The target is the putative Se/S carrier protein-like domain-containing protein from Acetoanaerobium.

Target sequence: MYVISFASTHHAMFAEQMLKKADIKIMVIPTPRQIDKSCGISIKFNGTLMDKVIEVMEKYNIDVKGIFEIMPDLSVVVHYPK

Starting nanobody (VHH), numbered sequentially along the chain: QLQLVESGGGLVQAGGSLRLSCTASGFSVLMGWFRQGPGKEREFVASIFAIKGTTNYADSVKGRFTISRDNAKNTLYLQMNSLKSEDTAVYYCAAPRPDRPVILTSPDDVAYWGKGTRVTVSS

Predicted complex (target, then binder):
């Protein structure tokens, strides 16, 4: 499962708006407990959309706290920051 | 409020090298360097995106300057090689407003400036 975390709810909601405008399939979820304590909402997306998601985050200078992959065993792979 | 603090400026001979650093109090996906030479207006030098690391350079510095960043330390770098006297300037760390479609190529794009660090290139 791929998840974007944000510095605040404002950044998360703005990111949702821009991703939907770009026709990128996403889901707003409560921030998974496996991720460090940040904003209480996050965005779930399919990993095949990673490049498109990053393009939107960078185009709008969205304050992204992290991009994570939560594995079936609930371990976390950090894709950003590296 | 994002605070930016530059360091690493100094006096260097033409042909020499210098590395500037900028420590940020917070995060910005897009950050960059501007400079202001004597009697001139601030001009764009270089910019970098945090996630993919995509860079952009002013033509006058391409091939000589390298921008990089350490996202874990919230630190931006400018490696300056093959320095020329026309590189003499106050160098500013800069970032645009968040949550806006931006490009960082003009002083008008900048929302947050550092204090500046002076670089003097002697012949």
């Amino acid at each position: 499962m791929y998840v974007i975390s944000f510095a605040s709810t404002h950044h998360a909601m703005f990111a949702e708006q821009m991703l939907k405008k770009a026709d990128i399939k996403i889901m707003v979820i409560p921030t998974p407990r496996q991720i460090d304590k940040s904003c209480g909402i996050s965005i779930k997306f399919n990993g095949t959309l990673m490049d498109k998601v990053i393009e939107v985050m960078e185009k709008y200078n969205i304050d992204v706290k992290g991009i994570f992959e939560i594995m079936p065993d609930l371990s976390v792979v950090v894709h950003y920051p590296k | 409020q994002l605070q930016l603090v530059e360091s690493g400026g100094g006096l260097v001979q033409a042909g020499g090298s210098l590395r500037l650093s900028c420590t940020a109090s917070g995060f910005s996906v897009l950050m960059g360097w501007f400079r202001q030479g004597p009697g001139k207006e601030r001009e764009f030098v270089a910019s970098i995106f945090a996630i993919k690391g995509t860079t952009n350079y002013a033509d006058s510095v391409k091939g000589r300057f390298t921008i990089s960043r350490d996202n874990a330390k919230n630190t931006l770098y400018l490696q300056m090689n093959s320095l020329k006297s026309e590189d003499t300037a106050v160098y500013y760390c800069a970032a645009p407003r968040p949550d806006r479609p931006v490009i960082l190529t003009s002083p008008d794009d900048v929302a947050y400036w550092g204090k500046g660090t002076r670089v003097t290139v002697s012949s």

All structures and effects described here come from computation, and none has been measured in an experiment.

What happens when the starting binder takes S28Q, K52H and R100S together? The start has no reliably modelled position on the target, so no contacts can be assigned to its Ser28, Lys52 or Arg100.

The variant ranks worse, and the start is kept. The new complex is also uncertain, so contacts cannot explain the result, and none of the three substitutions can be singled out.

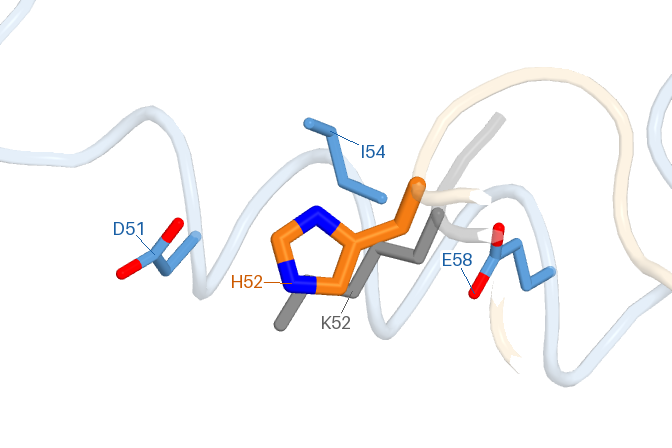
The K52H substitution near target Asp51, Ile54 and Glu58, with the old side chain in gray, the new one in orange and target residues in blue. These views use one predicted model apiece and draw its polar contacts as dashes; only those that persist from model to model count as bonds in the text.

How does the start respond to V102W, which puts a large aromatic group in place of a valine whose contacts are unknown?

The predicted effect is negative, and Val102 stays. Tryptophan may be too bulky here, but with the binder still lacking a dependable placement, that is only a guess.

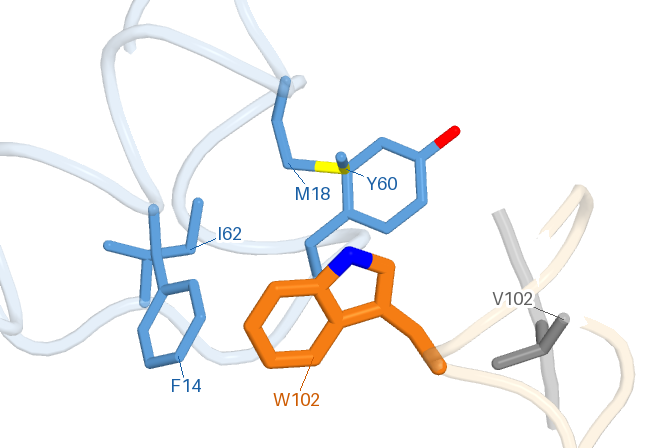
V102W with target Phe14, Met18, Tyr60 and Ile62, the old binder laid onto the new pose.

What does D99L do, exchanging the binder's charged Asp99, also without known partners, for a hydrophobic residue of similar size?

It ranks far better and becomes the best design so far. The binder now adopts a well-defined pose, in which Leu99 lies against target His10, His11, Phe14 and Ile62 and its backbone hydrogen-bonds to that of target Tyr60. This patch of rings and aliphatic carbon probably suits leucine because it can be covered without the cost of stripping water from a carboxylate.

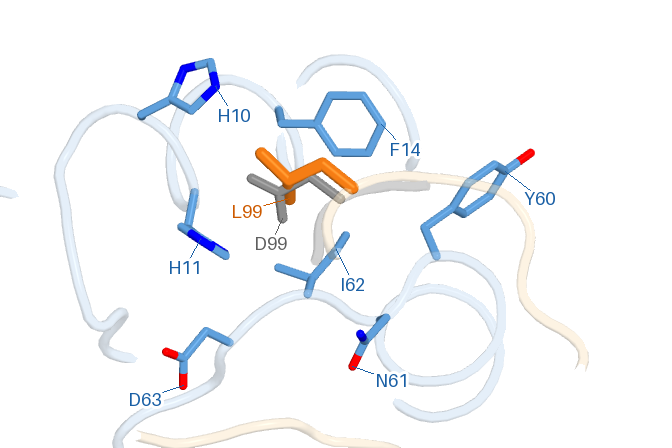
D99L among target His10, His11, Phe14, Tyr60, Asn61, Ile62 and Asp63.

With Leu99 in place, what is the effect of I51H? The binder's Ile51 rests on target Ile54, Glu58, Val64 and Tyr80, and its backbone forms a hydrogen bond to that glutamate.

The substitution is predicted to be strongly deleterious and is dropped. The binder can no longer be placed with confidence. A likely reason is that the polar imidazole ring is a poor match for the largely nonpolar surface that isoleucine covers.

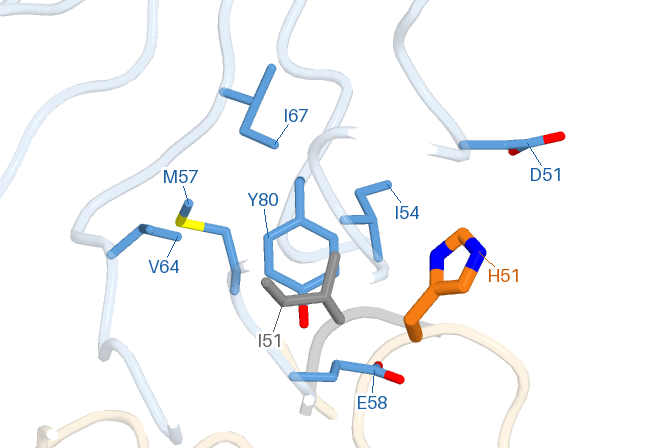
I51H beside target Asp51, Ile54, Met57, Glu58, Val64, Ile67 and Tyr80.

And I51K, which puts a positive charge where the same isoleucine meets target Glu58 and its hydrophobic neighbours?

This variant ranks far worse than the best design so far, and its pose is unreliable. Lysine could in principle pair with the glutamate, but any such gain seems to be outweighed by bringing a charge close to target Ile54 and Val64.

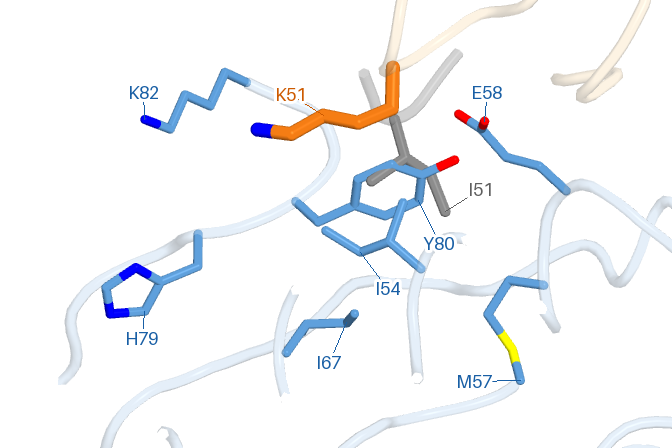
I51K with target Ile54, Met57, Glu58, Ile67, His79, Tyr80 and Lys82.

What about I51L, which changes the branching of the side chain touching target Ile54, Glu58, Val64 and Tyr80?

It is predicted to be neutral, so Ile51 is retained. Leu51 keeps most of those contacts, including the backbone bond, and trades target Val64 for Met57. Elsewhere, hydrogen bonds to target Asn61 and Asp63 rearrange, and binder Asn71 reaches target Pro81. The patch appears to care more about hydrophobic character than about exact shape.

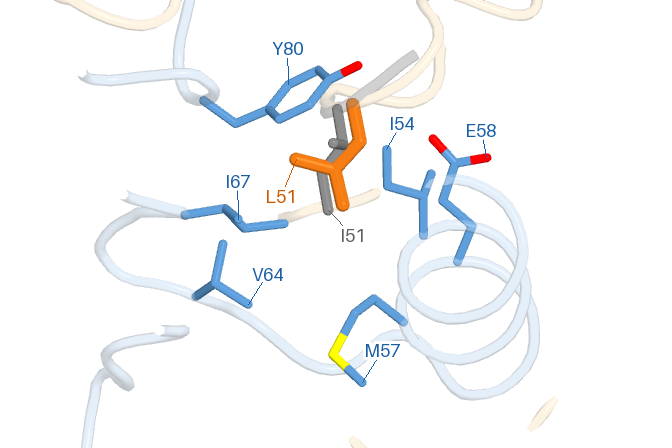
I51L next to target Ile54, Met57, Glu58, Val64, Ile67 and Tyr80.

How does V102L fare? The binder's Val102 now touches target Asn61 and shares a backbone-to-backbone hydrogen bond with target Lys59.

It underperforms in silico by a wide margin and is set aside. No trustworthy pose remains. Since tryptophan also ranks worse here, albeit in the starting binder, a small, beta-branched residue may be what lets this stretch of backbone lie against the target.

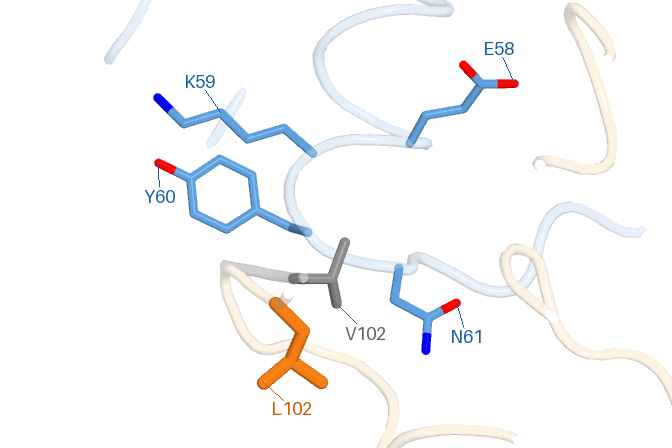
V102L alongside target Glu58, Lys59, Tyr60 and Asn61.

What follows from L30F, at a binder leucine whose contact with the target is a hydrogen bond from its backbone to Asn61?

The predicted effect is strongly negative, and Leu30 stays. The model no longer settles on a binding position. The old contact does not explain this, although a rigid ring could disturb the binder's own packing and so reshape its loops.

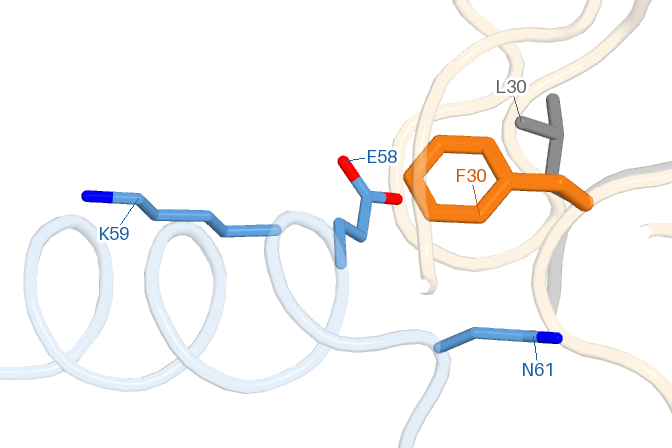
L30F with target Glu58, Lys59 and Asn61, the variant laid onto the earlier design's pose.

What is the combined effect of F27R, I51Y and R97Y? Binder Phe27 lies on target Asp63 and Tyr80, Ile51 covers the patch around target Ile54 and Val64, and Arg97 only grazes target Asn61.

The variant outperforms the best design so far in silico, and all three substitutions are carried forward. Arg27 contacts target Tyr80 and Pro81, and the Tyr97 backbone bonds to target Asn61. Tyr51 keeps the isoleucine's contacts, adds target Met57, and hydrogen-bonds to the backbone of target Ile62 and Val64. Binder Val29 gains contact with target Ile62 and Asp63, while binder Ser28, Leu30 and Pro96 lose their bonds to target Asn61.

Tyrosine plausibly helps by covering the hydrophobic patch with its ring while its hydroxyl finds backbone partners. Because the substitutions arrive together, however, the credit belongs to the set.

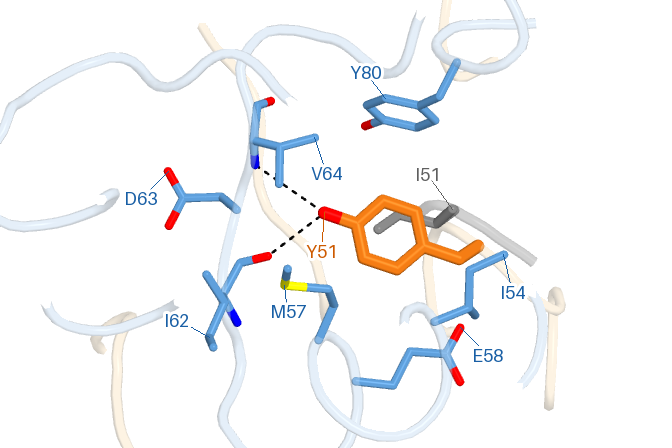
I51Y among target Ile54, Met57, Glu58, Ile62, Asp63, Val64 and Tyr80.

How do V29G, Y51I and R100G perform together? Binder Val29 touches target Glu58, Asn61, Ile62 and Asp63, Tyr51 makes the contacts just described, and Arg100 pairs its backbone with that of target Tyr60.

They rank far worse, and none is kept. Gly29 forms backbone bonds to target Asn61 and Asp63 but has no side chain to pack. Ile51 touches only target Ile54, Val64 and Tyr80, without the tyrosine's hydrogen bonds, and Gly100 preserves the bond to target Tyr60. Lost packing and the flexibility of two glycines may both contribute, and their shares cannot be separated.

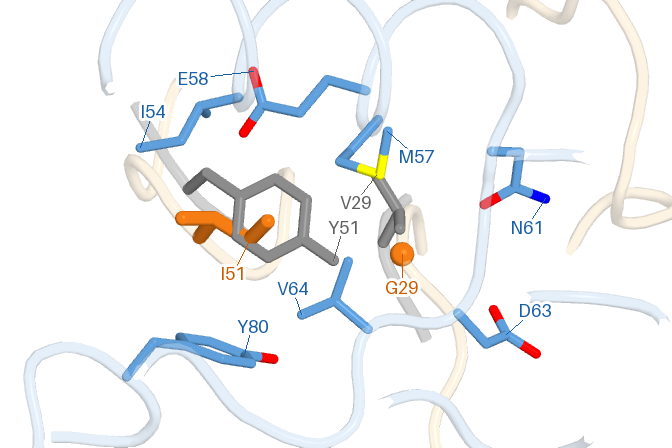
Y51I and V29G with target Ile54, Met57, Glu58, Asn61, Asp63, Val64 and Tyr80.

What comes of F49Y, which adds a hydroxyl to a binder ring that leans on target Glu58?

It is predicted to be beneficial, and this variant becomes the best design so far. Tyr49 leans on the same glutamate with no new hydrogen bond to the target, so the contacts do not account for the gain. A more polar ring may simply be more comfortable beside a charged residue.

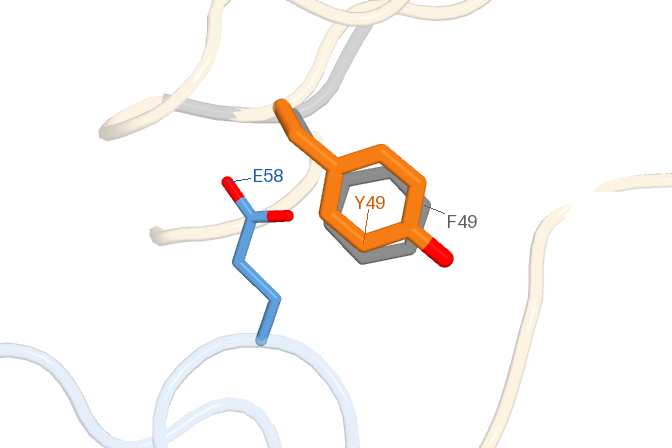
F49Y beside target Glu58.

How does R27Y compare? At this point binder Arg27 lies along target Tyr80 and Pro81 and hydrogen-bonds to the backbone of target Lys65.

It ranks worse, so arginine remains. Tyr27 touches target Lys65 but gives up the hydrogen bond and the contacts with target Tyr80 and Pro81. Arginine's flexible chain can probably pack and reach a backbone carbonyl at once, which a stiff ring finds harder.

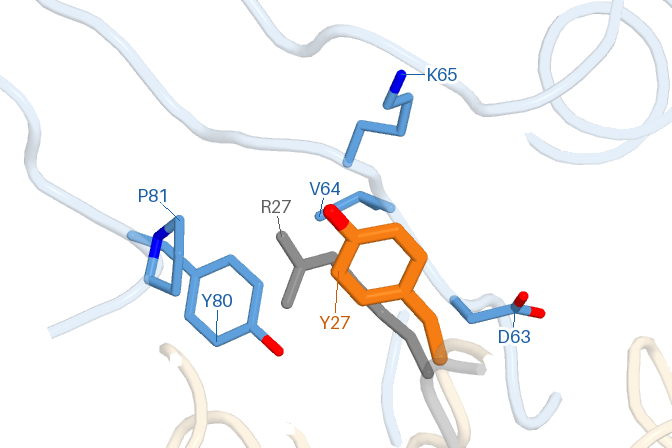
R27Y near target Asp63, Val64, Lys65, Tyr80 and Pro81.

What does L30Y do, now that binder Leu30 makes only glancing contact with target Asn61?

The variant underperforms severely in silico and is not retained. As with phenylalanine, the binder's placement becomes uncertain. Such sensitivity at a side chain so little involved with the target suggests a structural role within the binder that aromatic rings cannot fill.

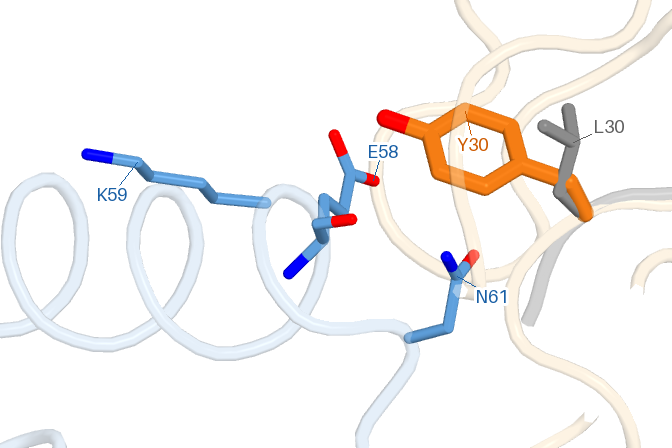
L30Y with target Glu58, Lys59 and Asn61, the variant superimposed on the earlier design's pose.

What if P96V, L99V and R100H are made at once? Binder Pro96 just brushes target Asn61, Leu99 covers target His10, His11, Phe14 and Ile62, and the backbones of Leu99 and Arg100 both bond to target Tyr60 and Asn61.

The combination is predicted to be highly deleterious and is discarded. There is no credible pose from which to read new contacts. Valine may be too short to fill leucine's place, and losing the proline may loosen the loop, but none of the three substitutions is tested alone.

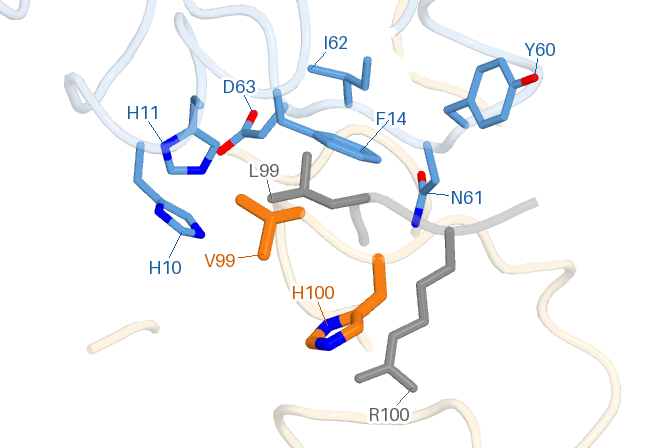
L99V and R100H with target His10, His11, Phe14, Tyr60, Asn61, Ile62 and Asp63.

Where does R27W rank, with an indole replacing the binder arginine that contacts target Tyr80, Pro81 and the Lys65 backbone?

It ranks far worse than the best design so far. Trp27 sits against target Asp63 and Tyr80, with no bond to target Lys65. Other contacts shift too: binder Leu99 loses target His11, and the hydrogen bonds around target Asn61 are redistributed. Like tyrosine, tryptophan appears unable to reproduce the arginine's reach, and its bulk may also nudge the whole binder.

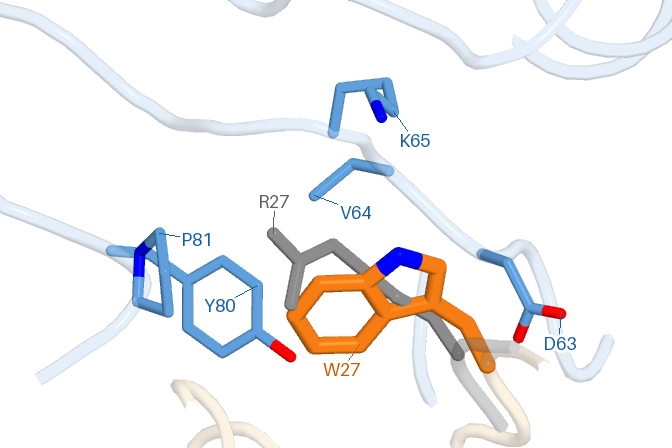
R27W near target Asp63, Val64, Lys65, Tyr80 and Pro81.

What is the result of P98T, at a binder proline that lightly touches target Tyr60, Asn61 and Asp63?

The predicted effect is negative and large, so Pro98 is kept. Thr98 makes the same faint contacts, but binder Arg100 and Val102 lose their backbone bonds to target Asn61, while binder Tyr97 gains one. Proline restricts backbone rotation, and its likely job here is to hold the loop around Leu99 in shape.

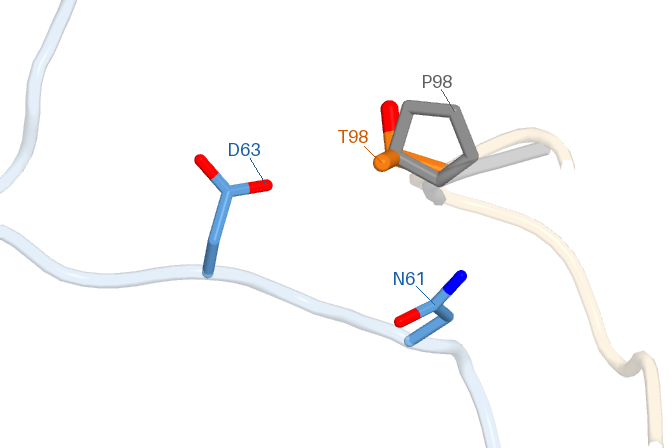
P98T beside target Asn61 and Asp63.

And P98Y, which places a much larger side chain where that proline skims target Tyr60, Asn61 and Asp63?

This variant also ranks far worse and is dropped. Tyr98 does press against target Asn61 and Asp63, and binder Ser28, Val29 and Leu30 gain bonds to that asparagine. However, binder Tyr51 loses its hydrogen bonds to target Glu58 and Val64, and binder Val29 parts from target Asp63. Added local contact apparently cannot make up for the geometry that proline provides.

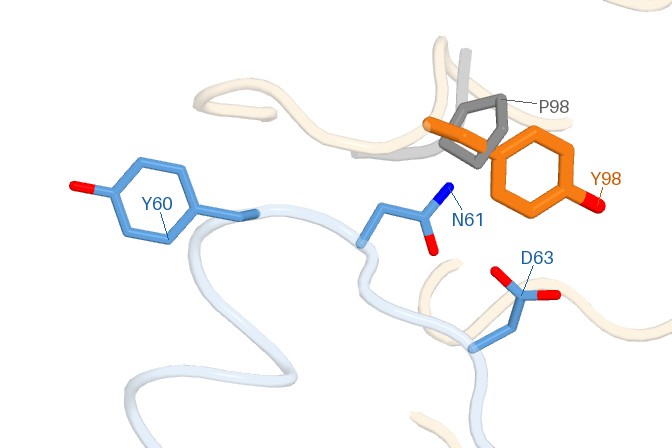
P98Y beside target Tyr60, Asn61 and Asp63.

Which design ranks best overall?

It is the one carrying F27R, F49Y, I51Y, R97Y and D99L, which ranks far better than the start and has a confidently predicted interface.

Its sequence is: QLQLVESGGGLVQAGGSLRLSCTASGRSVLMGWFRQGPGKEREFVASIYAYKGTTNYADSVKGRFTISRDNAKNTLYLQMNSLKSEDTAVYYCAAPYPLRPVILTSPDDVAYWGKGTRVTVSS

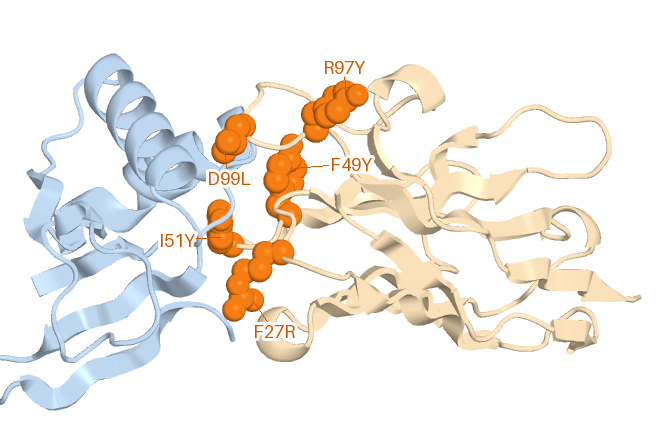
The whole final complex, with the target in pale blue, the binder in pale orange and the side chains that differ from the start as orange spheres.

What does this target want from a binder?

The predictions favor covering two largely nonpolar patches and hydrogen-bonding to the target segment around Tyr60 and Asn61. At binder position 99, leucine is strongly preferred to aspartate against target His10, His11, Phe14 and Ile62. At position 51, facing target Ile54, Met57, Val64 and Tyr80, isoleucine and leucine rank alike, and the best design uses tyrosine, which also bonds to the target backbone.

Around these anchors, the favored binder has Arg27 reaching the backbone of target Lys65, and Val29 and Tyr49 against target Glu58. Its Lys52 forms a modelled salt bridge with target Glu55, though neither Lys52 nor Val29 is varied alone. Backbone bonds from binder residues 99, 100 and 102 hold the segment around target Asn61, probably helped by a rigid Pro98 and a compact Val102.

The predictions disfavor histidine or lysine at binder position 51, tyrosine or tryptophan at 27, aromatic rings in place of Leu30, larger residues at 102, and threonine or tyrosine at 98. Positions 30 and 98 hardly touch the target, yet every substitution tried there carries a large predicted cost.